Editing an antibody Fv against hemerythrin

The surface that this antibody Fv covered on a gammaproteobacterial hemerythrin was mostly helical. Acidic and basic side chains lay under the heavy chain, while the light chain reached across to a more hydrophobic patch near the target's N-terminus. All structures and changes in binding described here were computed, not measured.

Target sequence: MSEDFLELPVAFMNADHAEFVQALAELEQLLESGDTAAVGPAFERLLEHTREHFGREEAAMEQIQFPPYRAHKGEHERVLGVMEQILAQWQAAPDSERMQGYIEDMRGWFHQHLDTMDRVTSVWLARNGIE

Starting Fv: VH: QVQLKESGPGLVAPSQSLSITCTVSGFPQNIQRMSWIRQPPGKGLEWLGVIRVEFPPYYNSAFLSRLSISKDNSKSQVFLKMNSLQTDDTAIYYCVRIHKGRLEVWGAGTTVTVSS VL: DVLMTQTPLSLPVSLGDQASISCRSSQSVLSLDGNNYLEWYLQKPGQSPQLLIYKASNRFSGVPDRFSGSGSGTDFTLKINRVEAEDLGLYYCFQSLQVPWTFGGGTKLEIK

Folding the sequences together gives this model.
């Protein structure tokens, strides 16, 4: 079995990560097809999923008293803040070039975040019986 | 039709700094994502870094802290600065527009020679 | 970092031949969204690189259908069905899934 950066020992994290990546791809497709009316609602759904996704991770980290909790949660808060800003900018004045660029940047951030903070967190969660 | 034009110093002495300006035309909106890529003589392409929308620029870690990439949307310009040049930094330097995650538009490149 | 290994380094052909270039990545470039973030670029003599193929198999606008890309995960191939003089130059594969973004070492397609 290949050891992929995206595959972690905690199932709910893998599920949330797959949904995040698929939601980014769907949003990109809406931009490519020119369906700009659907972009705002799709981004809003992605933002809500991300809040829930980060919330599940943070709750699990709290449950086991994960030592790097504050640093991991802080990065989650920073990303949510940027997502909220991007959504507000889109709603005020749609800019497809900016939204496309942000989707690409978020994909890069996600792979780095998964390989660093999420990987460490998932190993600790698994040691403590969280699945 | 986006066009990119690099302007650089041509010849630079070792240990000095490089500054290259990329002027963007034919693009009515603010610059969002642009990359710098170089090609040493007779060698392949090497990615240097990218300007991102809401994140700090990302740099190739092989260059550590030598690189600085920035933009000025009021002038439609993107900048590359590289410190502590050595002779193996001799290359053609390209600015590249990233569109839909792809390196779609490349400048013609500017040759920088590092020699005493 | 994702290492991109191209073979061959030099590919001499006669016009009209089929050409095949391999690219192997040290890590998968297949995203959970089902896309391979693998691109092919051509640099003709004296020119800047130009995009040929994106997401492993999609031809960019204006690219002739004699070019085709295939593969998934870590193993990718660019094929040119009937090589024409305008196809000569340096071919690069490129991955954009993980930063830092990385190029293959290049393959020179040249006349025998």
């Amino acid at each position: 079995m290949s050891e992929d950066f995206l595959e972690l020992p905690v199932a709910f994290m893998n599920a949330d990560h797959a949904e995040f990546v698929q939601a980014l791809a769907e949003l990109e497709q809406l931009l490519e097809s020119g369906d700009t009316a659907a972009v705002g609602p799709a981004f809003e759904r992605l933002l809500e999923h991300t809040r829930e996704h980060f919330g599940r991770e943070e709750a699990a980290m709290e449950q086991i008293q994960f030592p790097p909790y504050r640093a991991h949660k802080g990065e989650h808060e920073r990303v949510l803040g940027v997502m909220e800003q991007i959504l507000a900018q889109w709603q005020a004045a749609p800019d497809s070039e900016r939204m496309q660029g942000y989707i690409e940047d978020m994909r890069g951030w996600f792979h780095q975040h998964l390989d660093t903070m999420d990987r460490v967190t998932s190993v600790w969660l698994a040691r403590n019986g969280i699945e | 039709q986006v066009q990119l034009k690099e302007s650089g110093p041509g010849l630079v002495a070792p240990s000095q700094s490089l500054s290259i300006t990329c002027t963007v035309s034919g693009f009515p909106q603010n610059i969002q994502r642009m990359s710098w890529i170089r090609q040493p003589p007779g060698k392949g392409l090497e990615w240097l870094g990218v300007i991102r929308v809401e994140f700090p620029p990302y740099y190739n870690s092989a260059f550590l802290s030598r690189l600085s990439i920035s933009k000025d949307n009021s002038k439609s310009q993107v900048f590359l600065k590289m410190n502590s040049l050595q002779t193996d930094d001799t290359a053609i330097y390209y600015c590249v527009r990233i569109h839909k995650g792809r390196l779609e538009v490349w400048g013609a490149g500017t040759t920088v020679t590092v020699s005493s | 970092d994702v290492l991109m290994t191209q073979t061959p380094l030099s590919l001499p052909v006669s016009l009209g031949d089929q050409a095949s270039i391999s690219c192997r990545s040290s890590q998968s470039v297949l995203s959970l969204d089902g896309n391979n973030y693998l691109e092919w670029y051509l640099q003709k003599p004296g020119q800047s690189p130009q995009l040929l193929i994106y997401k492993a198999s999609n031809r960019f606008s204006g690219v002739p259908d004699r070019f085709s890309g295939s593969g998934s995960g870590t193993d990718f191939t660019l094929k040119i069905n009937r090589v024409e003089a305008e196809d000569l130059g340096l071919y690069y594969c490129f991955q954009s899934l993980q930063v830092p973004w990385t190029f293959g070492g290049g393959t020179k397609l040249e006349i025998k």

The prefixes H: and L: mark the binder's heavy and light chains, and residues without a prefix belong to the target. Numbering runs sequentially along each chain.

1. Changing L:aspartate 33 to glutamine and L:tyrosine 37 to isoleucine made predicted binding far weaker than in the starting design. L:Asp33 had rested against Val21 and Ala25, while L:Tyr37 had lain against Arg107 and hydrogen-bonded to it. An isoleucine side chain cannot make that bond, but the variant had no reliable pose in which to check this explanation.

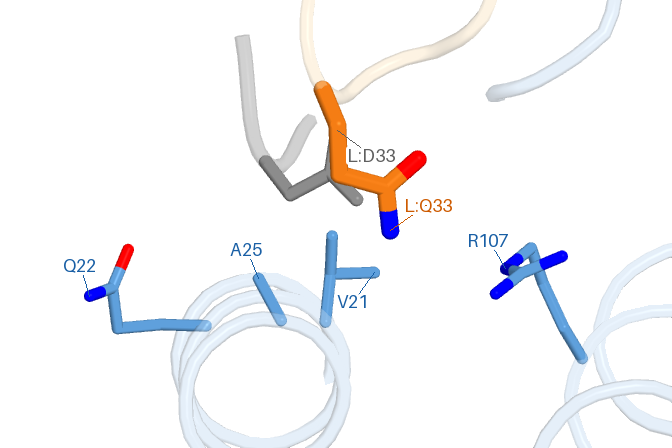
L:aspartate 33 to glutamine is shown near Val21, Ala25 and Arg107, with the old side chain gray, the new one orange and target residues blue. Here and below, any dashes link polar atoms that lie close in one sampled model; a bond that most other predictions lack is treated as absent in the text.

2. With H:glycine 101 to alanine and L:aspartate 33 to tyrosine, the design ranked far lower. H:Ala101 lost the glycine's backbone hydrogen bond to Glu104. L:Tyr33 reached Val21, Leu24 and Arg107, and L:Tyr37 stopped packing against Arg107, suggesting that the two rings competed for it.

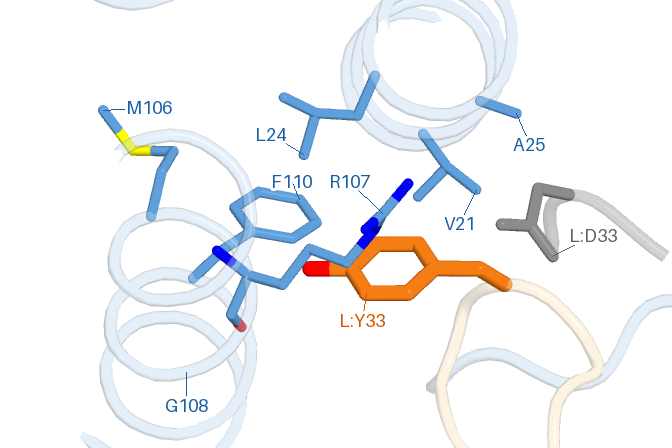
L:aspartate 33 to tyrosine is shown with Val21, Leu24 and Arg107.

3. The modelled interaction got much weaker on changing H:arginine 52 to phenylalanine and L:tyrosine 37 to threonine. The original residues had contacted Asp105 and Arg107, respectively, and the variant could not be placed with confidence. Both replacements of L:Tyr37 had now fared badly, hinting that the tyrosine mattered, although neither was made alone.

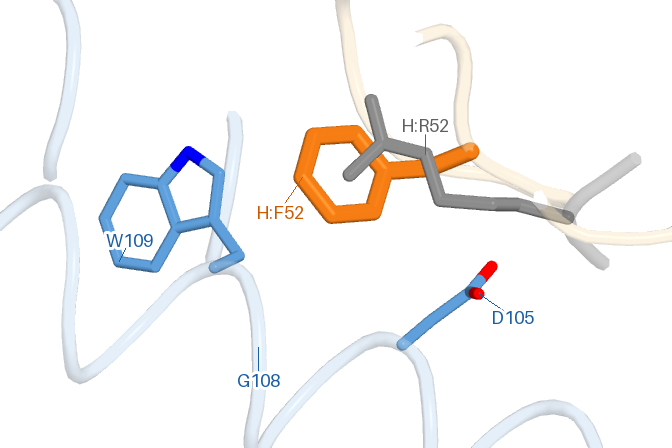
H:arginine 52 to phenylalanine appears beside Asp105, Gly108 and Trp109.

4. Editing H:lysine 100 to arginine and L:glutamine 98 to tyrosine left predicted binding about the same. H:Arg100 kept the backbone bond to Glu104 and added contact with Gln100, but touched Glu32 without the former salt bridge. L:Tyr98 met His111 in place of Phe5. These exchanges may have balanced, and neither edit was kept.

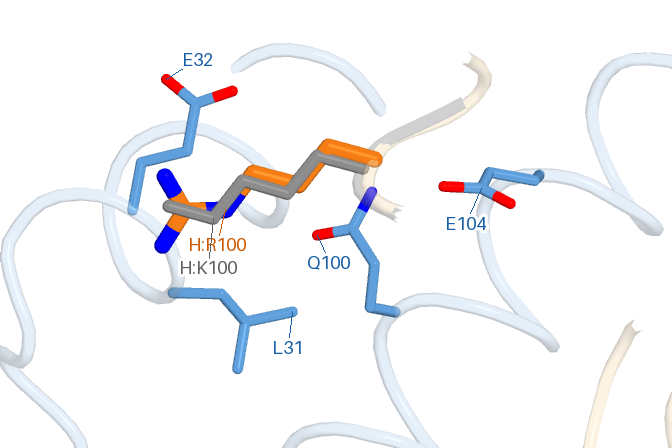
H:lysine 100 to arginine is drawn with Glu32, Gln100 and Glu104.

5. The variant carrying H:glutamine 29 to arginine and H:valine 53 to arginine ranked far worse. H:Gln29 had only grazed the target, whereas H:Val53 had nestled among Arg98, Gly101 and Tyr102, its backbone bonded to Asp105. A long cation there could crowd the site and repel Arg98, though no dependable pose emerged to confirm it.

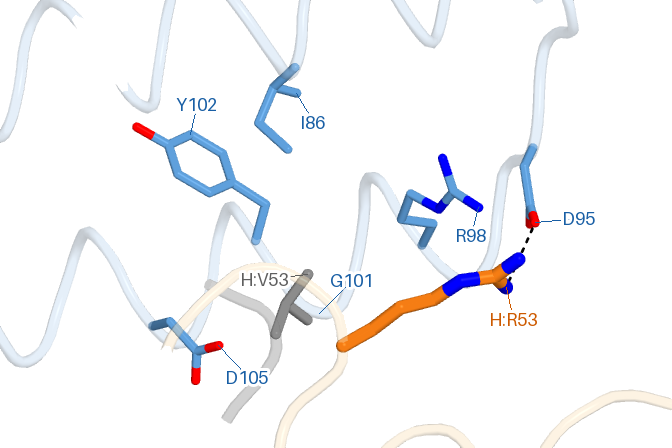
H:valine 53 to arginine is shown among Arg98, Gly101, Tyr102 and Asp105.

6. Predicted binding was weaker after H:glutamate 54 to leucine and H:glycine 101 to leucine. H:Leu54 found hydrophobic partners in Val82, Ile86 and Tyr102 but gave up the salt bridge to Arg98. H:Leu101 pressed against Glu104 without the backbone bond. The added packing apparently did not repay the lost polar interactions.

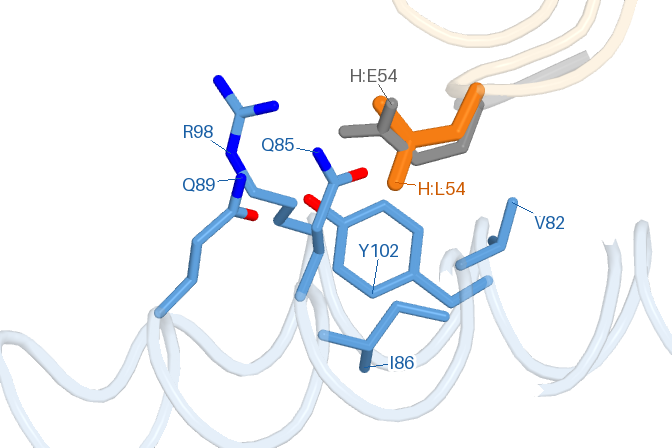
H:glutamate 54 to leucine appears with Val82, Ile86, Arg98 and Tyr102.

7. Changing H:glutamate 54 to aspartate and L:leucine 32 to valine gave a design expected to be a weaker binder. H:Asp54 retained the Arg98 salt bridge but no longer reached Tyr102, while L:Val32 still touched Leu6, Ala18 and Val21. Each edit removed a carbon, so reach may have mattered even with the chemistry preserved.

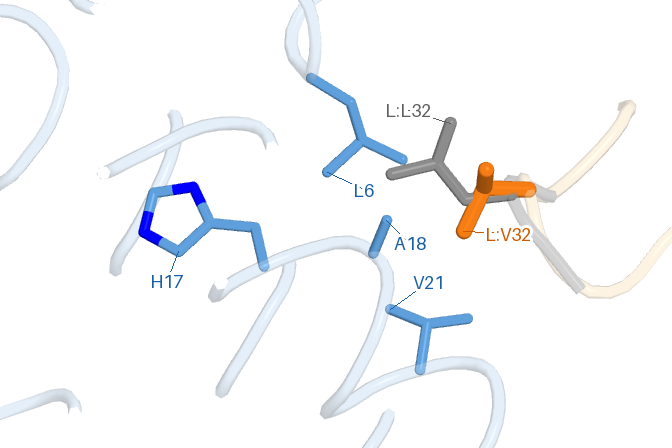
L:leucine 32 to valine is drawn beside Leu6, His17, Ala18 and Val21.

8. The ranking hardly moved with H:arginine 52 to proline and L:serine 31 to asparagine. H:Pro52 still met Asp105, and L:Asn31 hydrogen-bonded to Glu28, where the serine had merely brushed Val21. The pose shifted, bringing H:Pro56 against Arg78 and Val79 but costing packing at Glu97 and Arg98. The edits were not carried forward.

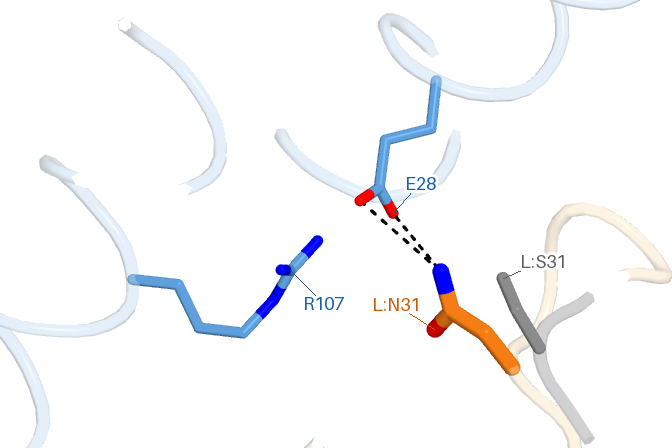
L:serine 31 to asparagine is shown with Glu28 and Arg107, the old binder laid onto the new pose.

9. H:phenylalanine 27 to tyrosine, paired with H:glutamine 29 to threonine, left the modelled interaction essentially unchanged. H:Tyr27 stayed against Glu97 and gained a hydrogen bond to it, but H:His99 lost its own, so one donor seemingly replaced another. H:Thr29 made no lasting contact. The starting design remained the running best.

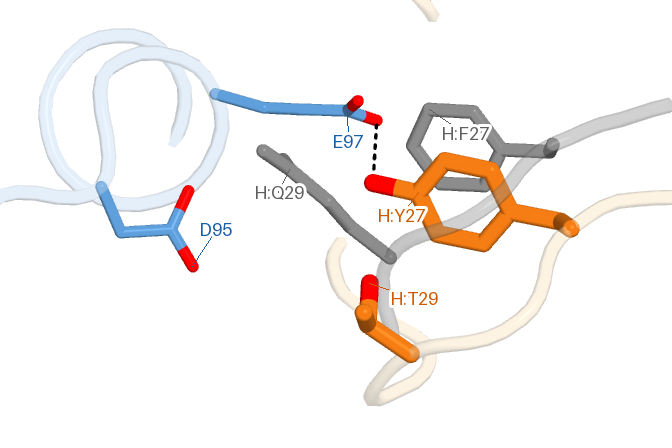
H:phenylalanine 27 to tyrosine and H:glutamine 29 to threonine appear near Asp95 and Glu97.

10. After H:arginine 97 to proline and L:aspartate 33 to asparagine, the design ranked lower. The proline removed a salt bridge to Glu97, and the pose shifted. L:Asn33 left Val21 and bonded to Glu28, but this and other light-chain gains came with lost heavy-chain packing at Glu97 and Arg98, suggesting that the bridge had helped anchor that edge.

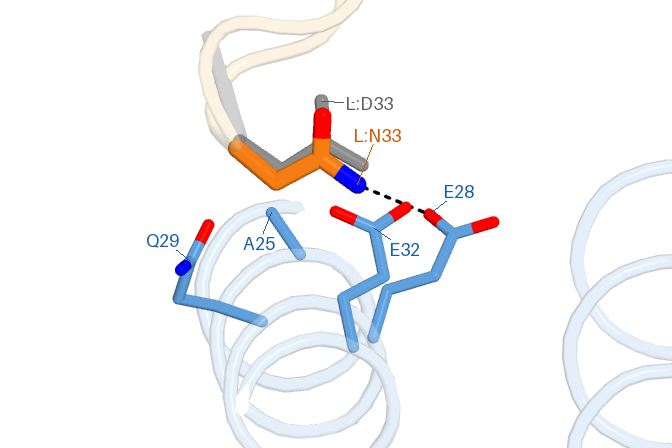
L:aspartate 33 to asparagine is drawn with Ala25, Glu28 and Glu32, the old binder laid onto the new pose.

11. With H:arginine 52 to glutamine and H:lysine 100 to arginine, predicted binding was stronger. H:Gln52 kept contact with Asp105, and the backbone of nearby H:Glu54 gained a hydrogen bond to that residue. H:Arg100 traded the Glu32 salt bridge for contact with Gln100, as in trial 4. The glutamine may have let its loop settle better, but neither edit was isolated. Both entered the running best.

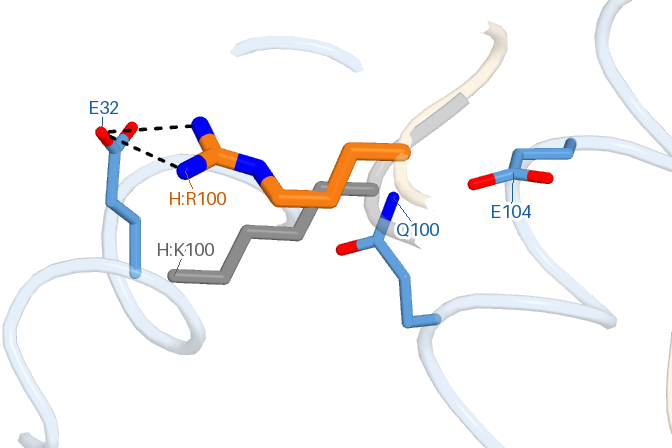
H:lysine 100 to arginine is shown beside Glu32, Gln100 and Glu104.

12. Changing H:arginine 33 to leucine and H:phenylalanine 55 to tyrosine produced a design that ranked far worse. H:Arg33 had formed salt bridges with Glu104 and Asp105, and H:Phe55 had lain against Arg78, Val79, Asp105, Met106 and Trp109. No trustworthy pose was found. Depriving adjacent carboxylates of their positive partner was a plausible cause, though the added hydroxyl could also have interfered.

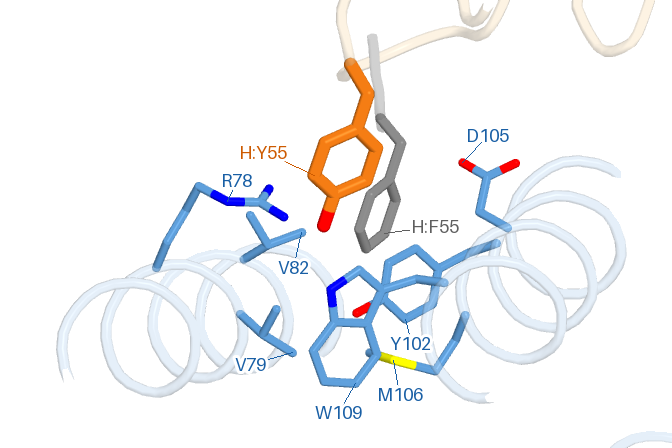
H:phenylalanine 55 to tyrosine appears with Arg78, Asp105 and Trp109, the variant laid onto the earlier design's pose.

13. The modelled interaction got stronger with H:phenylalanine 55 to leucine and L:valine 99 to leucine. H:Leu55 kept the packing and backbone bond at Asp105 while shedding the ring's other contacts. L:Leu99 had no stable partner, where valine had skimmed Gln112. Elsewhere, H:Gln32 met Glu97 and L:Leu32 regained Leu6, while H:Gln52 left Asp105. These contacts did not clearly explain the gain. Both edits were carried forward.

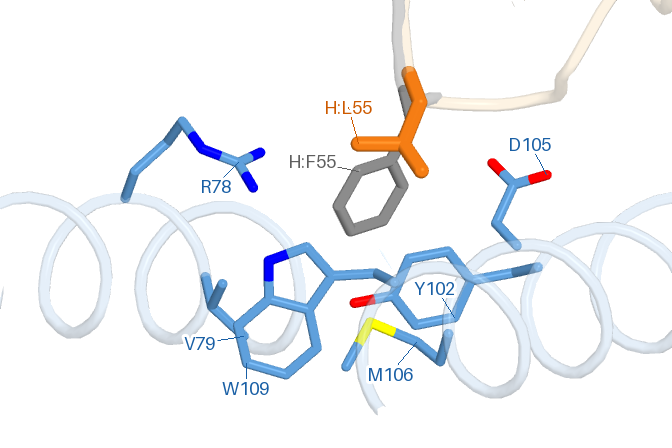
H:phenylalanine 55 to leucine is drawn among Arg78, Val79, Asp105 and Trp109.

14. H:glycine 101 to isoleucine, together with L:serine 31 to valine, ranked far lower than the running best. H:Ile101 kept the backbone bond to Glu104 and added packing, while L:Val31 scarcely reached the target. However, H:Glu54 lost its Tyr102 contact and its bond to Asp105, so the branched side chains may have disturbed the fit at a distance.

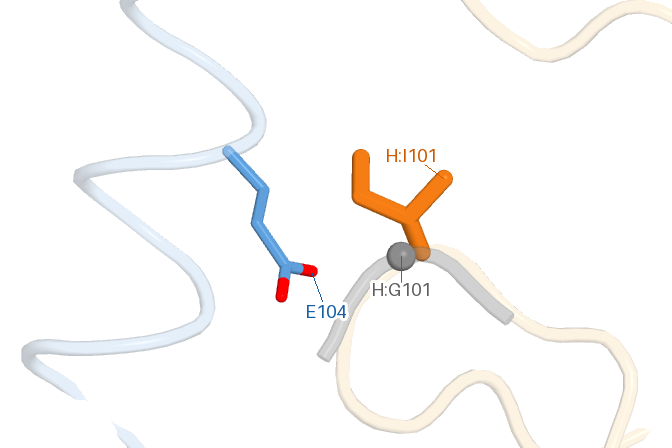
H:glycine 101 to isoleucine is shown next to Glu104.

15. Editing L:leucine 32 to tryptophan and L:aspartate 33 to tyrosine gave a design expected to be a much weaker binder. L:Trp32 kept Val21 but exchanged Leu6 and Ala18 for Phe5, and L:Tyr33 touched the same residues as the aspartate. H:Leu55 lost its backbone bond to Asp105, perhaps because the large rings kept the Fv from seating closely.

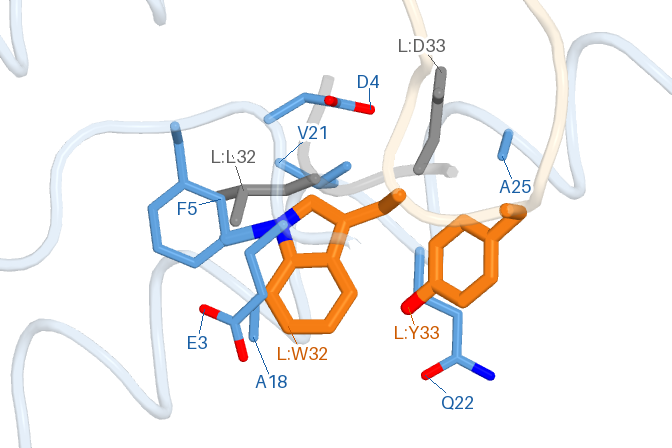
L:leucine 32 to tryptophan and L:aspartate 33 to tyrosine appear with Phe5, Ala18, Val21 and Ala25.

16. The design with H:glycine 101 to serine and L:serine 31 to aspartate ranked higher. H:Ser101 preserved the backbone bond to Glu104. L:Asp31 turned a marginal position into a hydrogen bond with His111, a natural partner for a carboxylate, and L:Leu99 settled against Gly108 and Gln112. The new contacts probably helped, though the edits' contributions could not be separated. Both were kept.

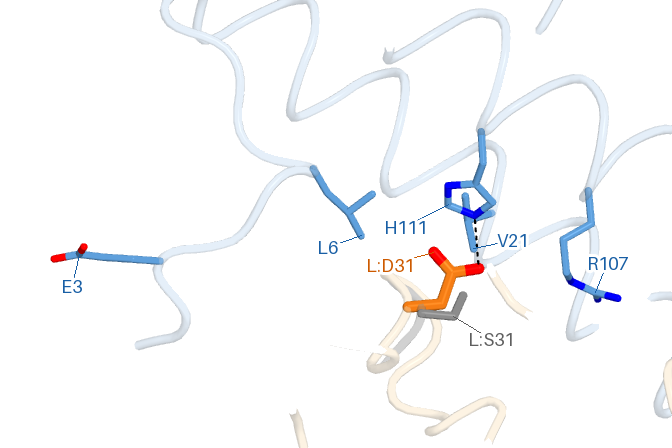
L:serine 31 to aspartate is drawn with Val21, Arg107 and His111.

The overall best combined the edits of trials 11, 13 and 16, carrying H:Gln52, H:Leu55, H:Arg100, H:Ser101, L:Asp31 and L:Leu99. It ranked far better than the start, and its interface was modelled with confidence.

Final Fv: VH: QVQLKESGPGLVAPSQSLSITCTVSGFPQNIQRMSWIRQPPGKGLEWLGVIQVELPPYYNSAFLSRLSISKDNSKSQVFLKMNSLQTDDTAIYYCVRIHRSRLEVWGAGTTVTVSS VL: DVLMTQTPLSLPVSLGDQASISCRSSQSVLDLDGNNYLEWYLQKPGQSPQLLIYKASNRFSGVPDRFSGSGSGTDFTLKINRVEAEDLGLYYCFQSLQLPWTFGGGTKLEIK

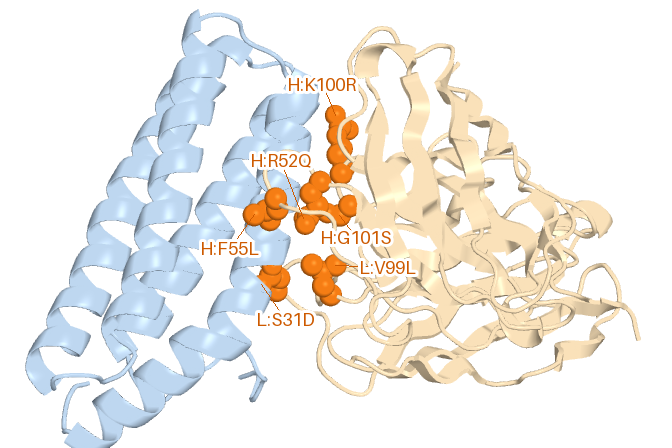
The whole final complex is shown with the target pale blue, the binder pale orange and side chains that differ from the start as orange spheres.

Because edits came in pairs, the preferences of individual positions remained inferences. On the charged helix, the predictions favored complementary charges: H:Arg33 against Glu104 and Asp105, H:Arg97 against Glu97, and H:Glu54 against Arg98, with enough length to reach Tyr102. Backbone bonds held Asp105 through compact H:Val53 and its neighbours, and Glu104 through H:100 and H:101. The best-ranked design had neutral glutamine at H:52, aliphatic leucine at H:55, a cation near Glu32 at H:100 and a small polar residue at H:101.

On the light chain, the predictions favored a medium-sized hydrophobe, leucine, at L:32 and L:99, a short aspartate at L:33, tyrosine at L:37 against Arg107, and a hydrogen-bond partner for His111 at L:31. They argued against removing the arginines at H:33 and H:97, placing arginine at H:53, putting nonpolar side chains at H:101, or adding large rings at H:52, L:32 and L:33. Extra packing generally did not improve predicted binding when polar contacts with Arg98, Glu104 or Asp105 were lost along the way.